Designing a minibinder for universal stress protein UspA

The binder covers a surface of Photobacterium UspA made of a helix, the last beta strand and neighbouring loops, where hydrophobic side chains lie among charged ones. The binder's third strand pairs with the target's strand, and its third helix lies against the target's helix.

Target sequence: MFSKIMVPVDLRHEEQLTKSLDVVAKLAKVYGSKVVFVGVSLAAPTEISRNPEEYKAKLALFTQEQSDLHNIDAESHPIFSVDPTADLNKKLLDAIDEIGADLILMATHIPNVSDYIFANHGNYISDHADISVFLVRG

Starting binder: DELKEFKKKLKKNLKLMPNGKLKFTFDNGNFPLIMQIPGAKEYAKKLFDPKDDKAAKKLLKDLKPMFKVMKEMQ

The predicted pose of the binder on its target:
């Protein structure tokens, strides 16, 4: 049960995801799960990255850091989006199938962060995903 | 009886989804867990079989570590 956990991450706010990261680390240790960190990059240059290769490298570095910190088996899965307001839900649902995940774990809100990319997507994902969904509030 | 309470929560929160899967919601306020399990019709019969607790016991055993994490991180 829960052999592969998909975890959407917003690299702009990784330090505010500590609760979700601690939860997935505990679950992965107990269930022997592989963790797949899914990062969504905008098509346009951002403060995180100027191009897709730079984004992949930063997501891979974040993933290695979490693997080392928590002693978990983690890998990265970058996604590139032209317009996240239009395609984020579909991109996340497609990634579930590409990864072969059996659990998705995502924070639904980050206190004092107004531009969290996955904010308010939890209900849609829980209603439309074909796998189990673990939401982390606050 | 822990198993009896678990089966009660399952029955209360069970939905058969259009995709043919069972959807169970376990929510302690901070961690909504929405379980979706394949093989819904056959599995539901086994979960609520009044003469055989094997499926319900196995599911409870498999989810206990999850419930422990949900309680500890609350």
């Amino acid at each position: 049960m829960f052999s592969k956990i998909m975890v959407p991450v917003d690299l702009r706010h990784e330090e505010q995801l500590t609760k979700s990261l601690d939860v997935v680390a505990k679950l992965a240790k107990v269930y022997g799960s592989k963790v797949v960190f899914v990062g969504v990059s905008l098509a346009a240059p951002t403060e995180i990255s100027r191009n897709p290769e730079e984004y992949k490298a930063k997501l891979a570095l974040f993933t290695q850091e979490q693997s080392d910190l928590h002693n978990i088996d983690a890998e990265s899965h970058p996604i590139f989006s032209v317009d996240p307001t239009a395609d984020l839900n579909k991109k996340l649902l497609d990634a579930i199938d590409e990864i072969g995940a059996d659990l998705i774990l995502m924070a639904t809100h980050i206190p004092n962060v107004s531009d969290y990319i996955f904010a308010n997507h939890g209900n849609y994902i829980s209603d439309h995903a074909d796998i189990s969904v673990f939401l982390v509030r606050g | 009886d822990e198993l009896k309470e678990f089966k009660k929560k399952l029955k209360k929160n069970l939905k058969l989804m259009p995709n043919g899967k069972l959807k169970f919601t376990f929510d302690n306020g901070n961690f909504p867990l929405i379980m979706q399990i394949p093989g819904a019709k056959e599995y539901a019969k086994k979960l609520f079989d009044p003469k055989d607790d094997k499926a319900a016991k196995k599911l409870l055993k498999d989810l206990k570590p999850m419930f422990k994490v949900m309680k500890e991180m609350q």

All structures here are predicted, and the effect of each mutant is inferred from those predictions rather than measured.

1. Problem: Binder Gln36 hydrogen-bonds to the target backbone at Ala129 and Ile131, while binder Met73 rests on the target's Asp22, Val23 and Lys26. What do Q36N and M73L do? Solution: The pair is computed to be favorable and enters the working design. Asn36 bonds to the backbone of target Asp130, and Leu73 keeps Val23 and Lys26. Shorter side chains may fit more neatly, though either edit could be responsible.

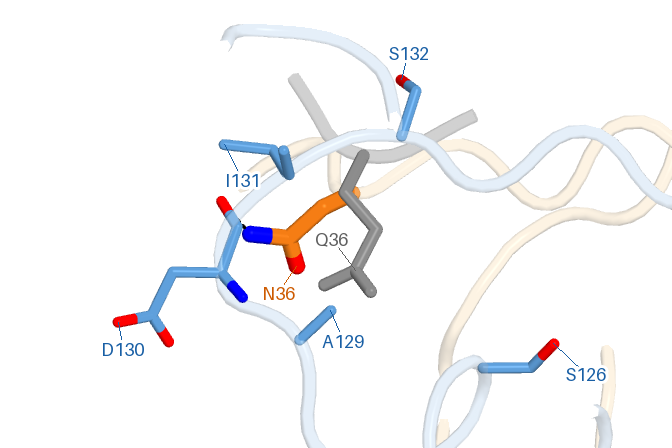
Q36N near Ala129, Asp130 and Ile131, with the old side chain gray, the new one orange and target residues blue. Throughout, dashed lines are the polar contacts of just the one model drawn; the text follows the consensus of the predictions, so the two can differ.

2. Problem: On the binder's third strand, Phe31 touches target Lys19, Phe134 and Val136, and Ile34 touches target Ser126 and Leu135. How do F31V and I34Y fare? Solution: This mutant is computed to be unfavorable. Tyr34 adds packing against target Val133, but Val31 loses Lys19, and binder Asn30 loses its backbone bond to target Arg137, suggesting looser strand pairing.

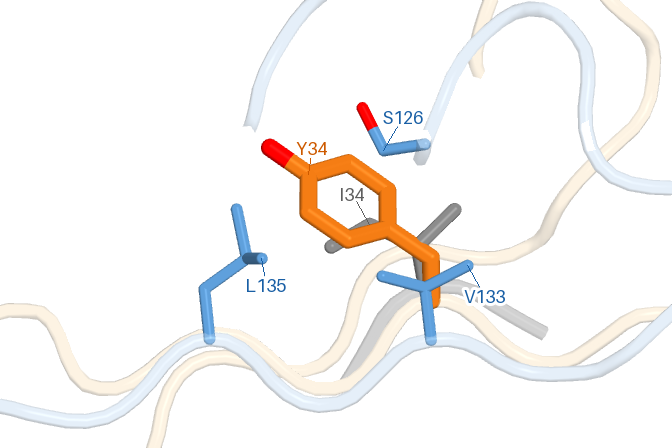
I34Y beside target Ser126, Val133 and Leu135.

3. Problem: Met17, in the binder's first strand, grazes target Asp127, to which binder loop residue Asn19 hydrogen-bonds. What follows from M17K and N19K? Solution: The computed effect is unfavorable. Lys17 bonds to the Asp127 backbone, but binder Lys19 finds no lasting partner. A short amide may suit position 19 better.

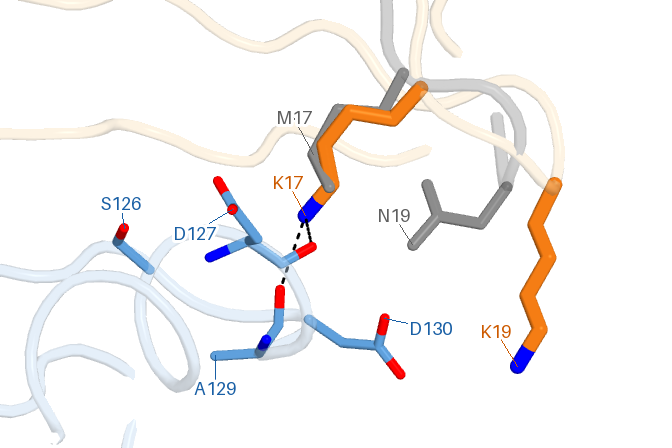
M17K and N19K near target Asp127 and Asp130, with the old binder overlaid on the new pose.

4. Problem: Lys21, in the binder's second strand, bonds to the target backbone at Ser126, Asp127 and Ala129; binder helix residue Met70 touches target Phe134. What about K21H and M70R? Solution: Together they are computed to be unfavorable. His21 trades those bonds for contact with target Asp130, and Arg70 puts a charge beside hydrophobic Phe134. Either could be costly.

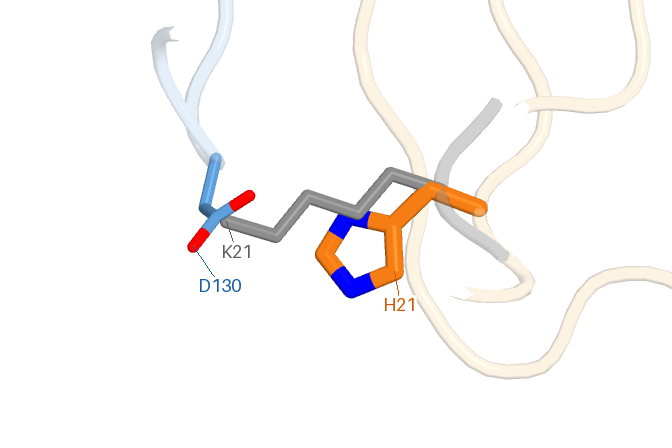
K21H beside target Asp130, with the old binder overlaid on the new pose.

5. Problem: Binder strand residue Leu33 meets target Phe134, and binder helix residue Val69 meets target Lys26, Leu27 and Val30. What happens with L33V and V69S? Solution: The mutant is computed to be strongly unfavorable. Val33 retains Phe134, but Ser69 reaches only Lys26. Small, polar serine probably covers the helix's hydrophobic face poorly.

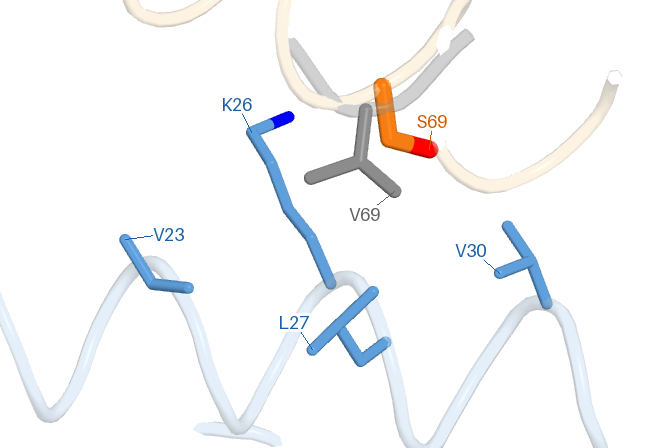
V69S facing target Lys26, Leu27 and Val30.

6. Problem: Binder Leu33 lies against target Phe134, and binder Leu73 against target Val23 and Lys26. How do L33M and L73I compare? Solution: They are computed to be unfavorable. Met33 keeps Phe134, but Ile73 loses Val23, and binder Ile34 slips off target Leu135. Shape seems to matter even among hydrophobic residues.

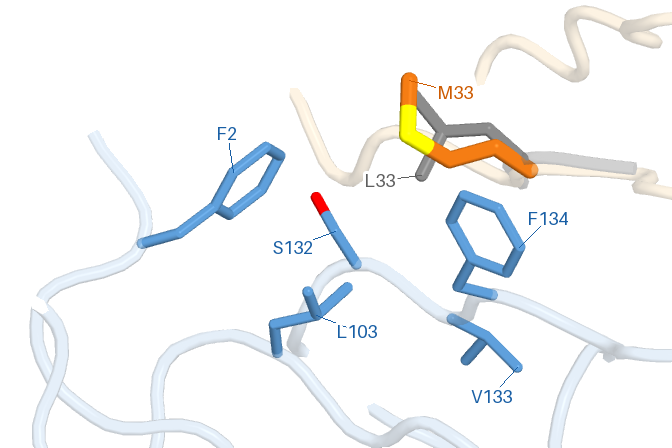
L33M near target Phe2, Leu103 and Phe134.

7. Problem: Binder Phe31 and Met70 both touch target Phe134. What comes of F31W and M70L? Solution: The change is computed to be unfavorable. Leu70 keeps that contact and Trp31 adds target Val23 and Arg137, yet binder Asn30 loses its backbone bond to Arg137. The larger ring may disturb the paired strands.

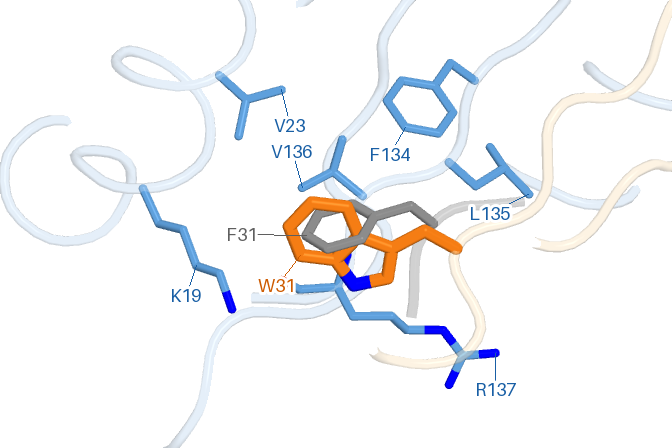
F31W among target Lys19, Val23, Phe134 and Arg137.

8. Problem: Binder Leu33 contacts target Phe134, and its neighbour Ile34 contacts target Ser126 and Leu135. What do L33I and I34W bring? Solution: Their computed effect is unfavorable. Both positions keep their partners and Trp34 adds packing with target Val133, while binder Phe26 leaves Phe134. These contacts offer no clear explanation.

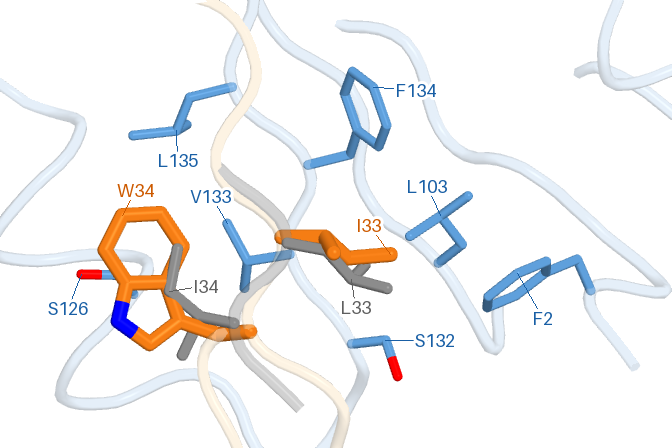
L33I and I34W along target Val133, Phe134 and Leu135.

9. Problem: Binder Asn19 bonds to target Asp127, and binder Leu73 covers target Val23 and Lys26. How do N19T and L73R turn out? Solution: This pair is computed to be unfavorable. Thr19 touches Asp127 without the hydrogen bond, and Arg73 sits near target Lys19, where the positive charges probably repel.

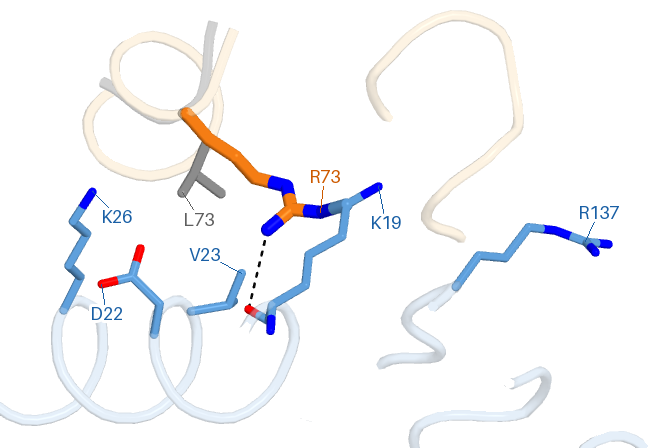
L73R near target Lys19, Asp22, Val23 and Lys26.

10. Problem: Binder Asn36 leans on target Asp130 and Ile131, and binder Val69 on target Lys26, Leu27 and Val30. What results from N36S and V69M? Solution: The mutant is computed to be unfavorable. Ser36 still bonds to the Asp130 backbone but packs only against Ile131, while Met69 keeps valine's partners. Serine may be too small, or methionine too long.

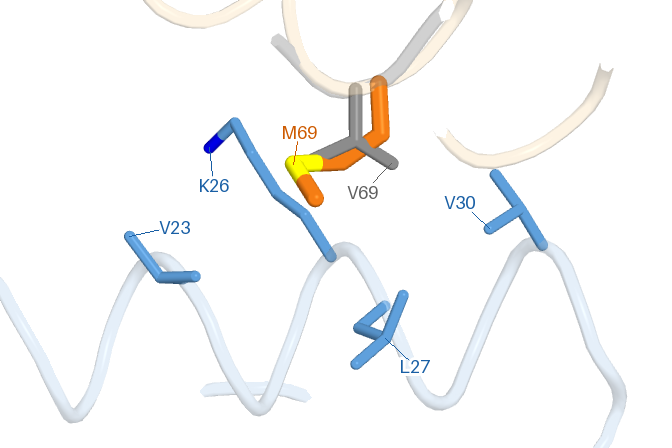
V69M facing target Lys26, Leu27 and Val30.

11. Problem: Binder Phe31 sits among target Lys19, Phe134 and Val136, and binder helix residue Pro65 against target Val30 and Tyr31. What of F31Y and P65L? Solution: They are computed to be strongly unfavorable. Both keep their partners, and the new tyrosine even hydrogen-bonds to Lys19, so the contacts leave this large drop unexplained.

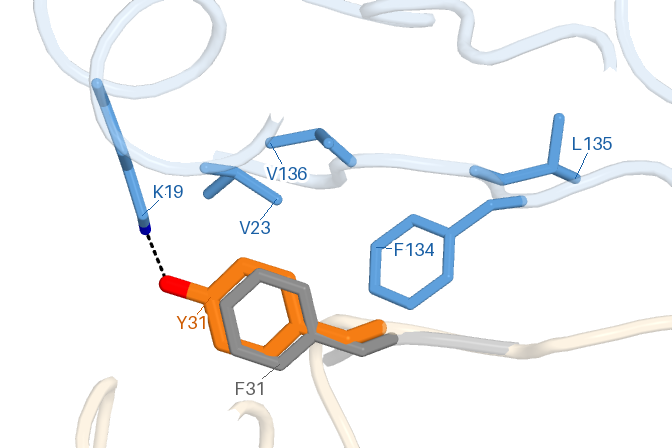
F31Y among target Lys19, Phe134 and Val136.

12. Problem: Binder Met35, ending the third strand, brushes target Ser132, and binder Asn36 bonds to the backbone of target Asp130. How do M35L and N36E fare? Solution: The computed outcome is unfavorable. Leu35 makes only glancing contact. Glu36 loses the Asp130 bond and places an acid beside that aspartate, which may outweigh its new backbone bond to Ser132.

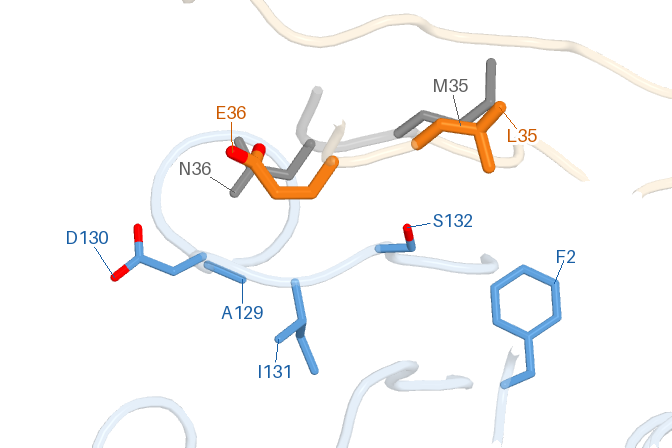
M35L and N36E near target Phe2, Asp130 and Ser132.

13. Problem: In the binder's third helix, Asp62 touches target Met1, and Val69 touches target Lys26, Leu27 and Val30. What do D62L and V69I do? Solution: They are computed to be unfavorable. Leu62 gains target Phe2, but Ile69 loses Val30, and binder Met66 loses its bond to target Tyr31 and its contact with target Phe134. The helix may seat less well.

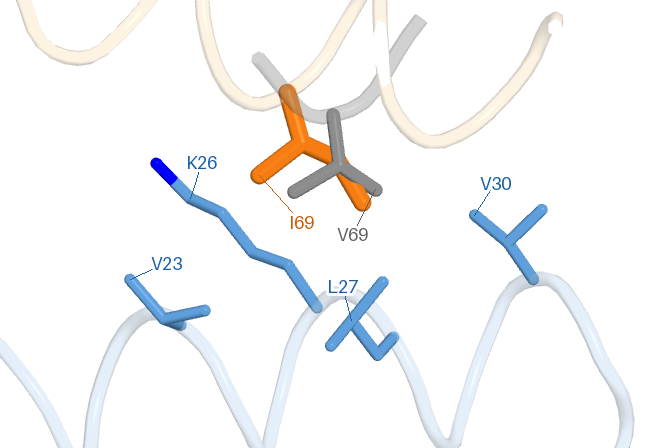
V69I facing target Lys26, Leu27 and Val30.

14. Problem: Binder loop residue Pro18 has no lasting target contact, while binder strand residue Pro32 lies against target Leu135 and Arg137. What follows from P18K and P32E? Solution: The pair is computed to be favorable and joins the working design. Glu32 keeps the backbone bond to Leu135 and forms a salt bridge with Arg137, while Lys18 remains unengaged. The bridge is a plausible cause, though neither edit is tested alone.

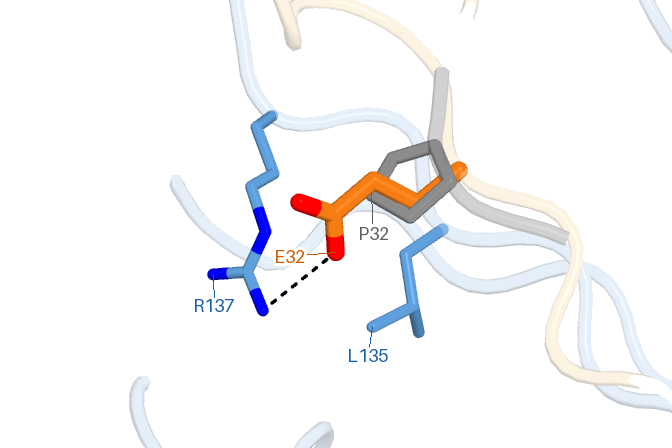
P32E beside target Leu135 and Arg137.

15. Problem: Binder Leu33 still meets target Phe134, and binder Ile34 meets target Ser126 and Leu135. What happens with L33F and I34M? Solution: Against the new working design, they are computed to be unfavorable. Phe33 adds target Phe2, Leu103 and Ser132, while Met34 exchanges Ser126 for packing with target Val133. Broader contact apparently need not mean better fit.

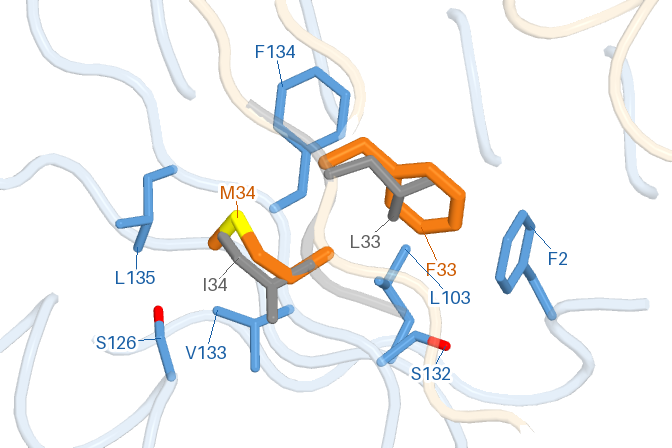
L33F and I34M near target Phe2, Leu103, Ser126 and Phe134.

16. Problem: Binder Met35 skims target Ser132, and binder Asn36 rests on target Asp130 and Ile131. How do M35H and N36R compare? Solution: This mutant is computed to be unfavorable. His35 bonds to Ser132 and touches target Met1 and Phe2; Arg36 keeps the Asp130 backbone bond without forming a salt bridge. Partly burying these polar groups may cost more than it returns.

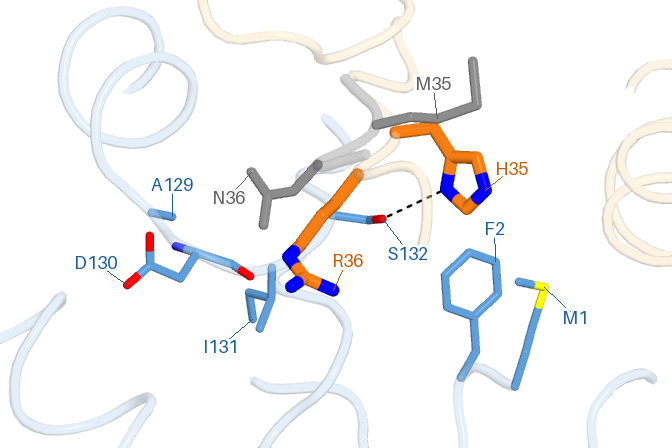
M35H and N36R near target Phe2, Asp130 and Ser132.

17. Problem: Binder Asn30 pairs with the backbone of target Arg137 and touches target Gly138, while binder Met35 grazes target Ser132. What about N30D and M35H? Solution: The computed result is unfavorable. His35 again bonds to Ser132, Asp30 loses Gly138, and binder Asn19 loses its bond to target Asp127. Both M35H mutants give up that side-chain bond, which may contribute.

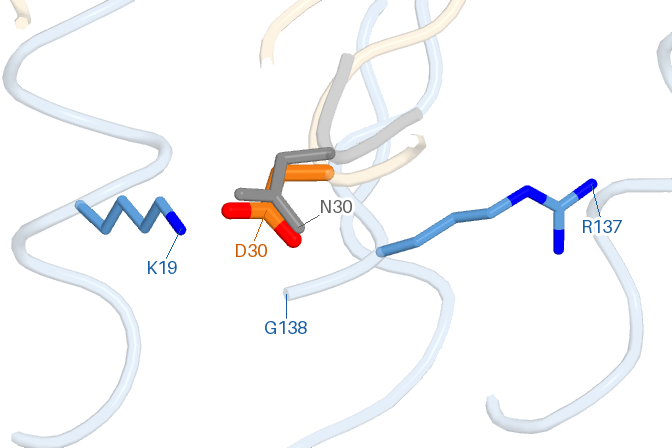
N30D near target Lys19, Arg137 and Gly138.

The best design carries P18K, P32E, Q36N and M73L. It is computed to be far more favorable than the start, and its interface is confidently predicted.

Final binder: DELKEFKKKLKKNLKLMKNGKLKFTFDNGNFELIMNIPGAKEYAKKLFDPKDDKAAKKLLKDLKPMFKVMKELQ

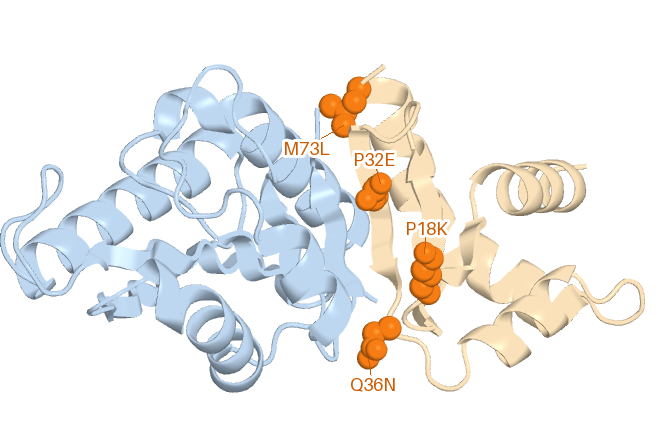
The final complex, with the target pale blue, the binder pale orange and side chains that differ from the start as orange spheres.

Because the edits come in pairs, preferences at single positions remain inferences. The predictions favor a binder strand whose positions 30, 32 and 34 pair with the target backbone at Arg137, Leu135 and Val133. That strand carries hydrophobic Phe31, Leu33 and Ile34, with acidic Glu32 facing Arg137. On the binder's helix, they favor nonpolar Pro65, Met66, Val69, Met70 and Leu73 over the target's helix and Phe134. Around target Asp127 and Asp130, they favor hydrogen bonds from binder Asn19, Lys21 and Asn36.

They disfavor mutants with polar residues at binder positions 69 or 70, a positive charge at 73, an acid at 36, histidine at 35, or reshaped side chains at 31, 33, 34 and 69, even when those add contacts.